Mutating an antibody Fv against a Deinococcus immunity protein

The target was immunity protein 8 of a Deinococcus polymorphic toxin system, or one domain of it: MIAELKLISLADHSSFESFVPEYPLDFGVDLRLYIGEVGGDASDSFSLTVCSPDWLRRECASQGFVWRWDLLIVEEFNRVEIVQVLQRMVSRCVGETWDIVVAQLARRMQWEFDTYA

The starting antibody Fv was: VH: EVQLVESGGGLVQPGGSLRLSCAASGFTFGKYEMNWVRQAPGKGLEWVGEIESKSFDYTTHYAESVKGRFTISRDDSKNSLYLQMNSLKTEDTAVYYCARYHPLSSPKLTPEEYEMPWGQGTTVTVSS VL: DIVMTQTPLSLSVTPGQPASISCKSSQSLVFESIDNNLNWVLQKPGQSPQRLIYEVSNRESGVPDRFSGSGSGTDFTLKISRVEAEDVGVYYCMQTLYFLTFGQGTKLEIK

Predicted starting complex, target first:
Amino acid sequence: MIAELKLISLADHSSFESFVPEYPLDFGVDLRLYIGEVGGDASDSFSLTVCSPDWLRRECASQGFVWRWDLLIVEEFNRVEIVQVLQRMVSRCVGETWDIVVAQLARRMQWEFDTYA
Amino acid sequence: EVQLVESGGGLVQPGGSLRLSCAASGFTFGKYEMNWVRQAPGKGLEWVGEIESKSFDYTTHYAESVKGRFTISRDDSKNSLYLQMNSLKTEDTAVYYCARYHPLSSPKLTPEEYEMPWGQGTTVTVSS
Amino acid sequence: DIVMTQTPLSLSVTPGQPASISCKSSQSLVFESIDNNLNWVLQKPGQSPQRLIYEVSNRESGVPDRFSGSGSGTDFTLKISRVEAEDVGVYYCMQTLYFLTFGQGTKLEIK
Repeated sequence: MIAELKLISLADHSSFESFVPEYPLDFGVDLRLYIGEVGGDASDSFSLTVCSPDWLRRECASQGFVWRWDLLIVEEFNRVEIVQVLQRMVSRCVGETWDIVVAQLARRMQWEFDTYA
Repeated sequence: EVQLVESGGGLVQPGGSLRLSCAASGFTFGKYEMNWVRQAPGKGLEWVGEIESKSFDYTTHYAESVKGRFTISRDDSKNSLYLQMNSLKTEDTAVYYCARYHPLSSPKLTPEEYEMPWGQGTTVTVSS
Repeated sequence: DIVMTQTPLSLSVTPGQPASISCKSSQSLVFESIDNNLNWVLQKPGQSPQRLIYEVSNRESGVPDRFSGSGSGTDFTLKISRVEAEDVGVYYCMQTLYFLTFGQGTKLEIK
């Protein structure tokens, strides 16, 4: 089976398509990805943060450190580029079972059924 | 000048093995996805497989017709792409091309950086 | 998994006349309102393939403006407004949403 990115929203479920940061070179945005099998209707929810280096610098200054695996760091906000990177990464997650596909996805984003929390 | 040069083609018997190379120059090789595409005599283009850049963990994917028999690898320090072909069949007879691909549309890329160059190909003949 | 179907598979055209090639994908190539996953590739006789059109309608550098691409979703068209002798070859559509998949090719010949 191959993973398919079905939909992207903001973490508050609002539209990513209309999102524009105040400063394209200095932003952080929490995304929710709906990912399922190609040809299927079902999906799981995954999350990550897309951010600029300046956003990370402020987070690091505020908290003393940043220790995360679920970050996509880009120099400048560009919705089409961000969507293309995410779609490409997702579509390259393949395996015989959904658990194998999820294990690949979970290297770069947080799965909704991760019971760790 | 961007160049891709395939080598390692030849005549091999069914069940044999062959390793193809693609030497890249004139661009930052490590930034790009690389693909193998083949063309059987008198036939159309058929995708063989891909290997991603380091940014996508060097992940490989293969057409069903070659899965389990072919292995794609790359060495970014040598600007080189490889195709290891095992358990060769007569159906694998083709000209094999390597092709550079940039998956992202970006106004930051120059037109040259977004181009999709192909090599001139190397011929593999699988015959008794 | 994505099948690309071209029509016609062969085309014989008088110089100066238009040509049109259709490409249909087995599933939509649109994602998140982004419809940029269809390309056109030309292989001239005795040469390696070369990309002509990317992102449905954008010409590669050096491609004459008599070539135009259009379409969306599952249906795409390459048009040549006035065919010239140098346009002879095999034209392939190529999708890039899920790996690379080519159509069967359309052989363009001059009458």

Binder residues carry the prefix H: (heavy chain) or L: (light chain), and target residues have none. Numbering runs sequentially along each chain, without an antibody scheme. All structures and outcomes here were computed, and none was measured.

The site centred on a target helix spanning R79 to R92. H:E33, H:E50 and H:E52 gathered around R88 and R92, and H:D57 paired with R107 and R108. CDR-H3 lay along E81, Q84, V85 and R88, while CDR-L1 reached from the helix to the strand containing L5 to I8. This Fv was the first working design.

1. Relative to the working design, P to D at position H:103 with K to N at position H:108 was predicted to bind about the same. The aspartate replaced proline's packing against R88 with a salt bridge, while H:N108 gave up a salt bridge to E76, and L:L97 lost a backbone hydrogen bond to Q87. Gains and losses may have cancelled, and neither mutation was kept.

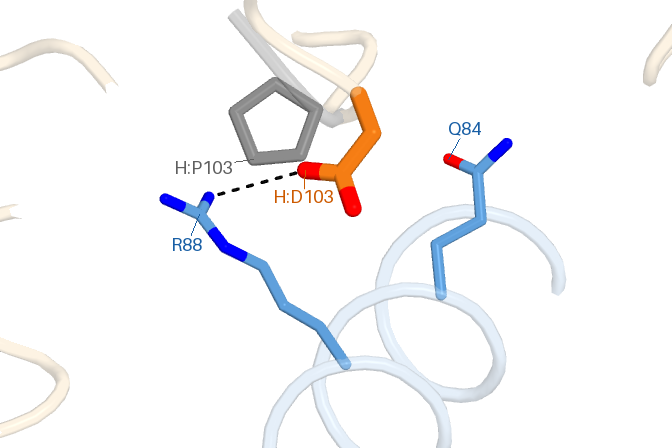
P to D at position H:103 beside Q84 and R88, with the old side chain gray, the new one orange and target residues blue. In every panel, a dashed line is a polar contact in that particular model; the description keeps to bonds found in a majority of the models.

2. If D to W at position H:57 and S to R at position H:106 were made, predicted binding would be little changed. Tryptophan traded the salt bridges to R107 and R108 for packing against M89 and R108. Arginine paired with E75 and E81, where serine had hydrogen-bonded to E81, possibly offsetting a loss at H:57. The working design stood.

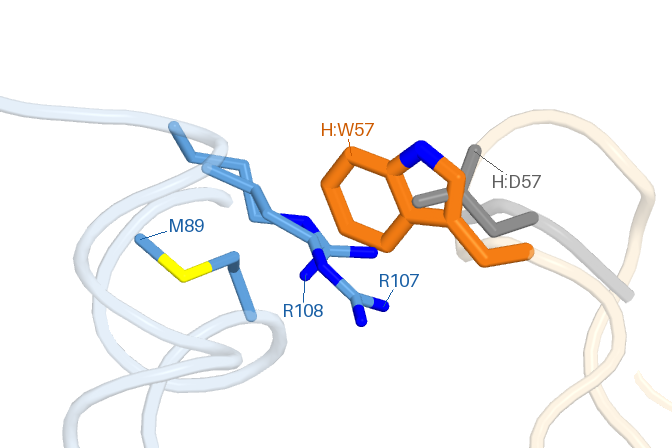
D to W at position H:57, with M89, R107 and R108.

3. Following S to L at position H:55 and D to R at position H:57, the modelled complex showed impaired binding. H:55 lost its backbone hydrogen bond to R108, and H:F56 came away from V85 and M89. H:R57 put a positive charge beside R108, presumably turning attraction into repulsion. Both mutations were dropped.

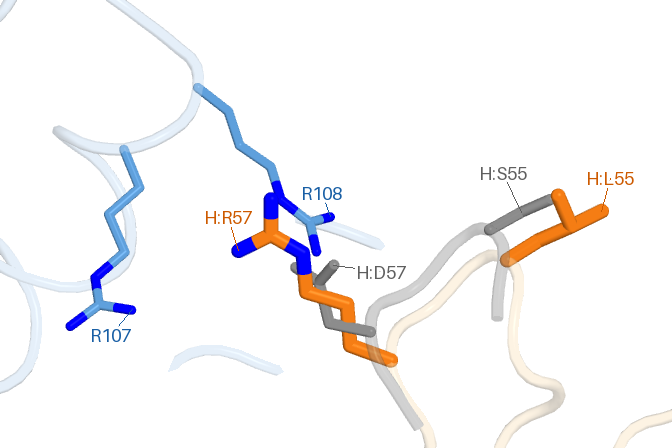
S to L at position H:55 and D to R at position H:57, with R107 and R108.

4. Compared with the working design, P to R at position H:107 with E to R at position L:32 was predicted to bind far worse. H:P107 had only grazed N78 and E81, whereas L:E32 had hydrogen-bonded to the I8 backbone and rested against I8 and V83. The mutant could not be placed reliably on the target, so no new contacts explained the result. It was discarded.

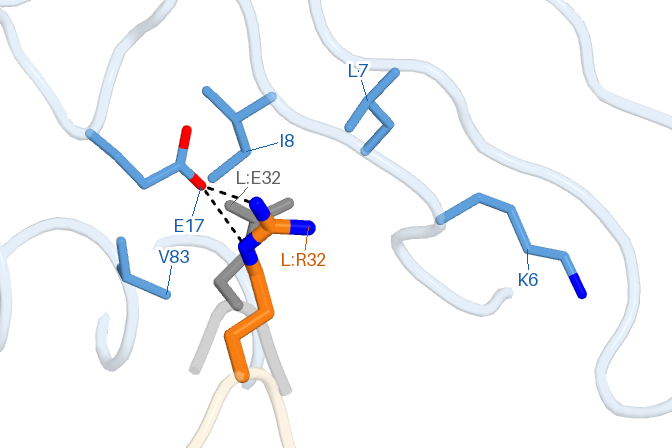
E to R at position L:32, with I8, E17 and V83.

5. If P to S at position H:107 and N to L at position L:36 were made, binding would be expected to improve. H:S107 formed a backbone hydrogen bond to E81, perhaps because serine has the amide hydrogen and flexibility that proline lacks. L:L36 brushed V80 and Q84, much as asparagine had brushed Q84, and L:F31 gained contact with I8. Neither mutation could be credited alone, and both entered the working design.

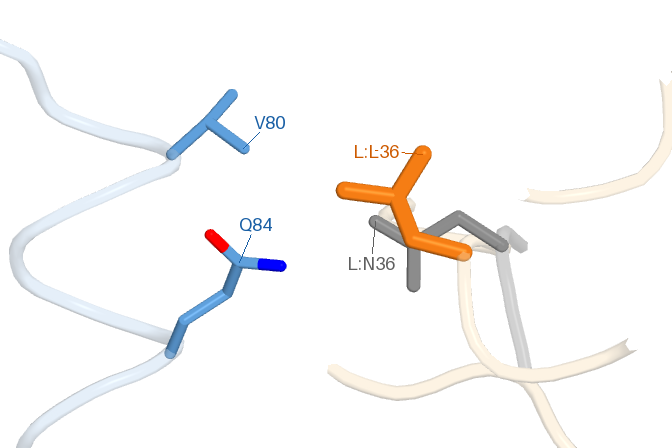
N to L at position L:36, with V80 and Q84.

6. After E to D at position H:33 and F to K at position L:99, the complex showed weaker predicted binding. The shorter acid held R88 but no longer reached R92, and lysine lost phenylalanine's packing against R92. H:E50 and H:E52 also released R92, and its new pairing with H:D57 apparently did not compensate. Neither mutation was retained.

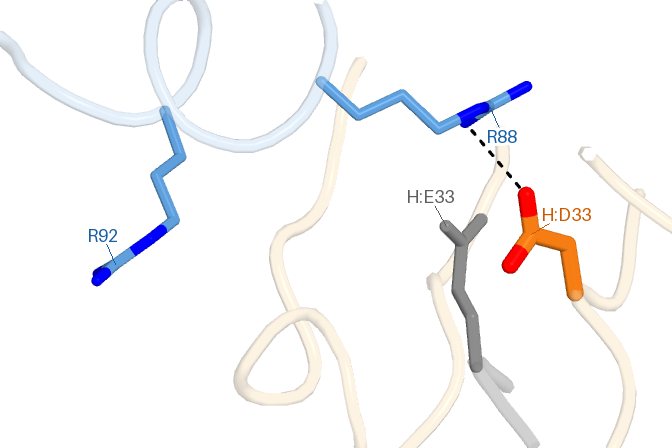
E to D at position H:33, with R88 and R92.

7. Relative to the working design, S to E at position H:55 with F to W at position L:31 was predicted to bind worse, and was set aside. H:55 kept its backbone hydrogen bond to R108. Tryptophan preserved phenylalanine's packing, added L7 and hydrogen-bonded to the L5 backbone, but L:E32 lost its bond to I8. The larger ring may have disturbed its neighbour.

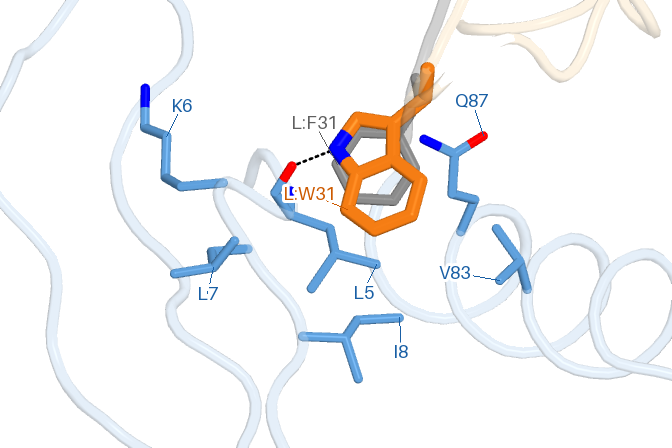
F to W at position L:31, with L5 to I8, V83 and Q87.

8. If E to Y at position H:33 and S to K at position H:106 were made, predicted binding would be compromised. Tyrosine lay against R88 where glutamate had paired with R88 and R92, and lysine lost serine's faint contact with E81. H:E50 also let go of R92, and H:E52 of R88, suggesting that the acidic cluster worked as a unit. The pair was dropped.

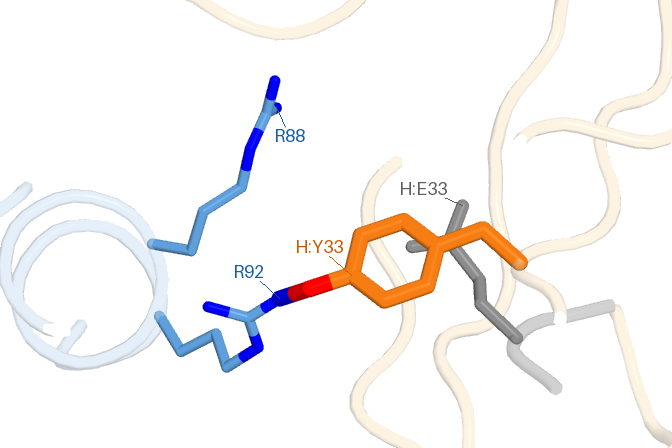
E to Y at position H:33, with R88 and R92.

9. Following D to R at position H:57 and L to I at position L:36, modelled binding was impaired. Isoleucine packed more closely against Q84 than leucine had, but arginine again replaced the salt bridges to R107 and R108 with a like charge near R108, and H:S55 lost its bond there. As in design 3, repulsion was a plausible cause. Neither mutation was kept.

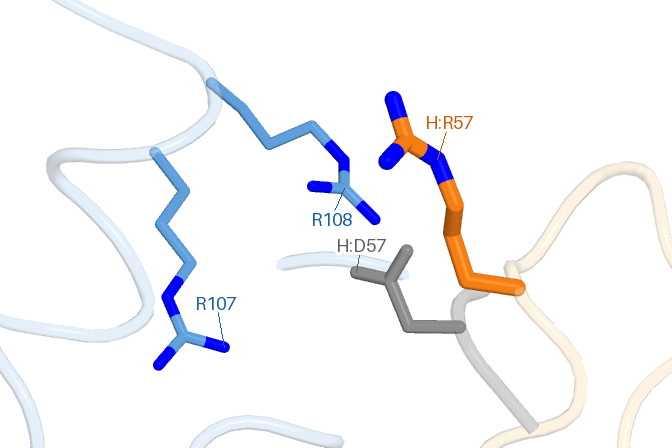
D to R at position H:57, with R107 and R108.

10. Against the working design, E to W at position L:32 with Y to R at position L:98 was predicted to bind worse, and was discarded. Tryptophan removed a negative charge near E17 and lay against L7, I8 and E17, but forfeited the hydrogen bond to the I8 backbone. Arginine exchanged tyrosine's contact with S91 for a salt bridge to E4. L:F31 slipped off K6 and I8, so a poorer fit along the strand may have outweighed the gains.

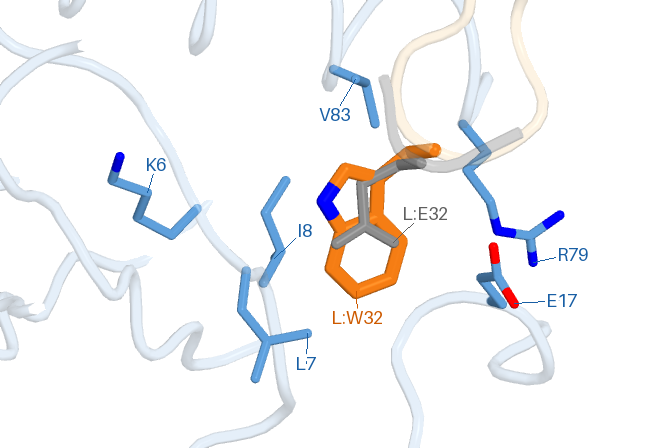
E to W at position L:32, with L7, I8 and E17.

11. If P to F at position H:103 and Y to K at position H:114 were made, predicted binding would improve. Proline had packed only against R88, whereas phenylalanine covered Q84, V85 and R88 and made a backbone hydrogen bond to Q84. H:114 had no lasting target contact before or after. A broad ring lying on the helix was thus the likelier cause, though it was not tested alone. Both mutations were carried forward.

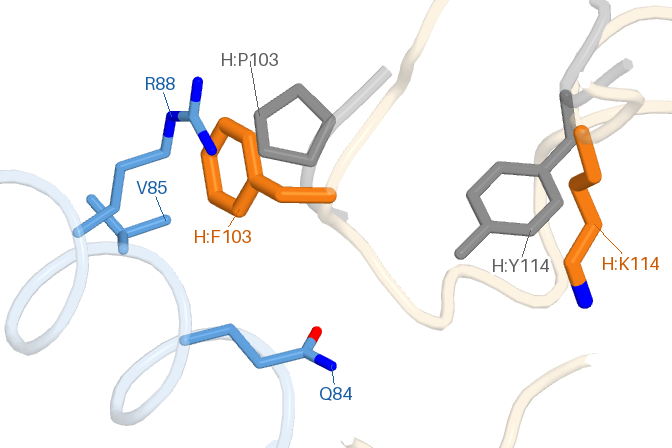
P to F at position H:103 and Y to K at position H:114, with Q84, V85 and R88.

12. After E to W at position H:50 and F to Y at position L:99, the modelled complex showed poorer binding. Tryptophan offered only packing against R88 in place of salt bridges to R88 and R92. The L:99 ring shifted from R92 to I2, and H:H61 lost its hydrogen bond to the R92 backbone. Loosening the hold on R92 again seemed costly, and the working design stood.

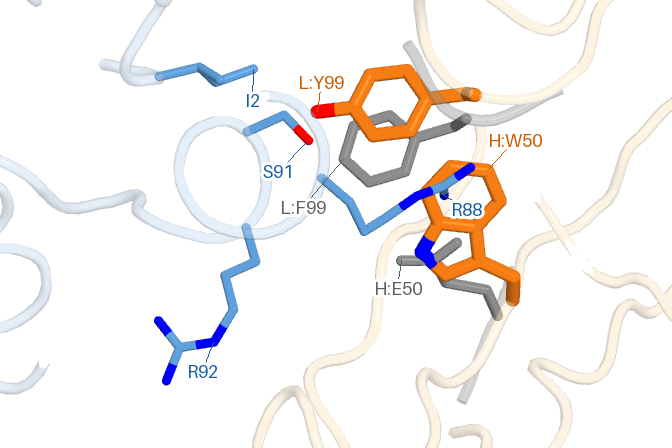
E to W at position H:50 and F to Y at position L:99, with I2, R88 and R92.

13. Relative to the working design, F to G at position H:103 with S to D at position H:105 was predicted to bind worse. Glycine, having no side chain, left V85 and scarcely reached Q84 and R88. H:105 kept its backbone hydrogen bond to Q84, which pointed to the missing ring, although the added charge could have contributed. Both mutations were dropped.

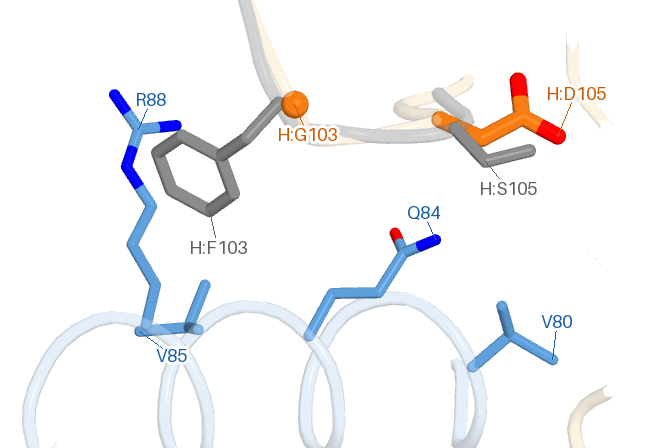
F to G at position H:103 and S to D at position H:105, with Q84, V85 and R88.

14. If S to L at position H:105 and S to A at position H:106 were made, predicted binding would be essentially untouched. Their respective hydrogen bonds to Q84 and E81 vanished, but alanine still rested on E81 and H:L104 regained V85. Those bonds may have been worth little, or the packing made up for them. The serines stayed.

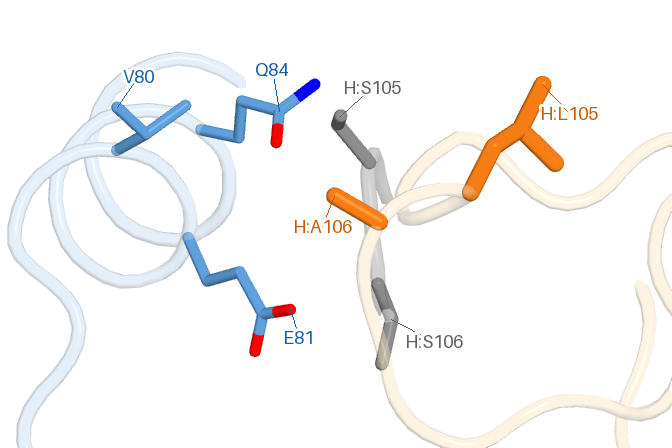
S to L at position H:105 and S to A at position H:106, with V80, E81 and Q84.

15. Following N to S at position L:37 and L to W at position L:100, the modelled complex showed improved binding, and both were kept. Neither position made stable contact with the target before or after, so direct contacts did not explain the gain. The light-chain loops may have resettled: L:F31 reached L7, L:I34 reached R79 and L:L97 formed a backbone hydrogen bond to S91, although L:E32 lost some packing.

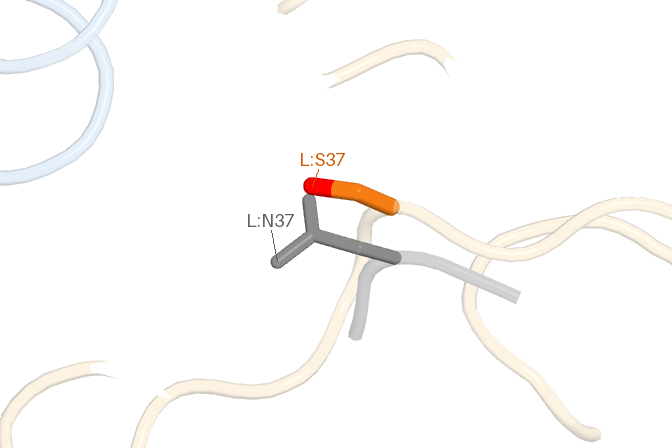
N to S at position L:37, with no target residue near enough to draw.

16. Compared with the working design, F to P at position H:103 with S to N at position L:37 was predicted to bind far worse. Both restored starting residues. Proline kept R88 but surrendered Q84 and V85, while L:37 remained clear of the target. H:E50 also lost its salt bridge to R88. The result supported the value of H:F103, L:S37 or both, and they stayed.

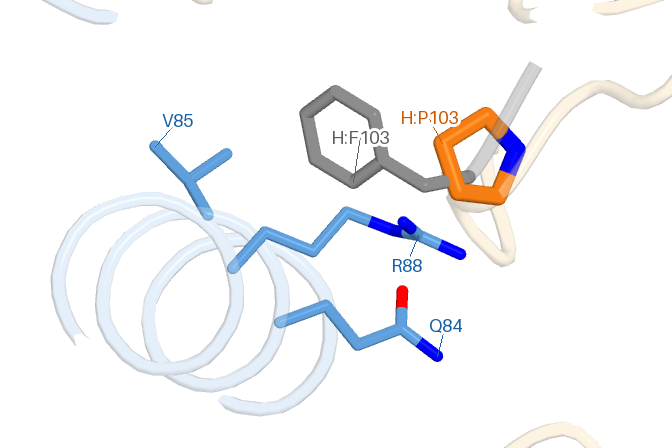
F to P at position H:103, with Q84, V85 and R88.

Design 15 was the best overall and was predicted to bind far better than the start, with a confidently modelled interface. It carried the new residues H:F103, H:S107, H:K114, L:L36, L:S37 and L:W100.

Its sequence was: VH: EVQLVESGGGLVQPGGSLRLSCAASGFTFGKYEMNWVRQAPGKGLEWVGEIESKSFDYTTHYAESVKGRFTISRDDSKNSLYLQMNSLKTEDTAVYYCARYHFLSSSKLTPEEKEMPWGQGTTVTVSS VL: DIVMTQTPLSLSVTPGQPASISCKSSQSLVFESIDLSLNWVLQKPGQSPQRLIYEVSNRESGVPDRFSGSGSGTDFTLKISRVEAEDVGVYYCMQTLYFWTFGQGTKLEIK

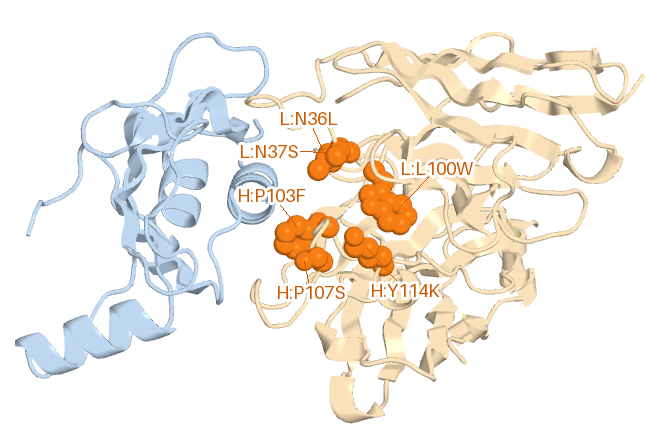
The final complex, with the target pale blue, the binder pale orange and side chains that differ from the start as orange spheres.

For this target, the predictions favored glutamates at H:33, H:50 and H:52 around R88 and R92, with phenylalanine at L:99 against R92. They also favored phenylalanine at H:103 over Q84, V85 and R88, phenylalanine at L:31 between strand and helix, and glutamate at L:32 bonded to the I8 backbone. H:S107 with L:L36, and L:S37 with L:W100, helped as pairs despite little or no direct contact, while H:105 and H:106 tolerated nonpolar side chains. Because mutations always came in pairs, the cautions were inferences: avoid a positive charge at H:57 beside R108, shortened or aromatic replacements in the acidic cluster, bulkier residues at L:31 or L:32, and loss of the aromatic ring at H:103.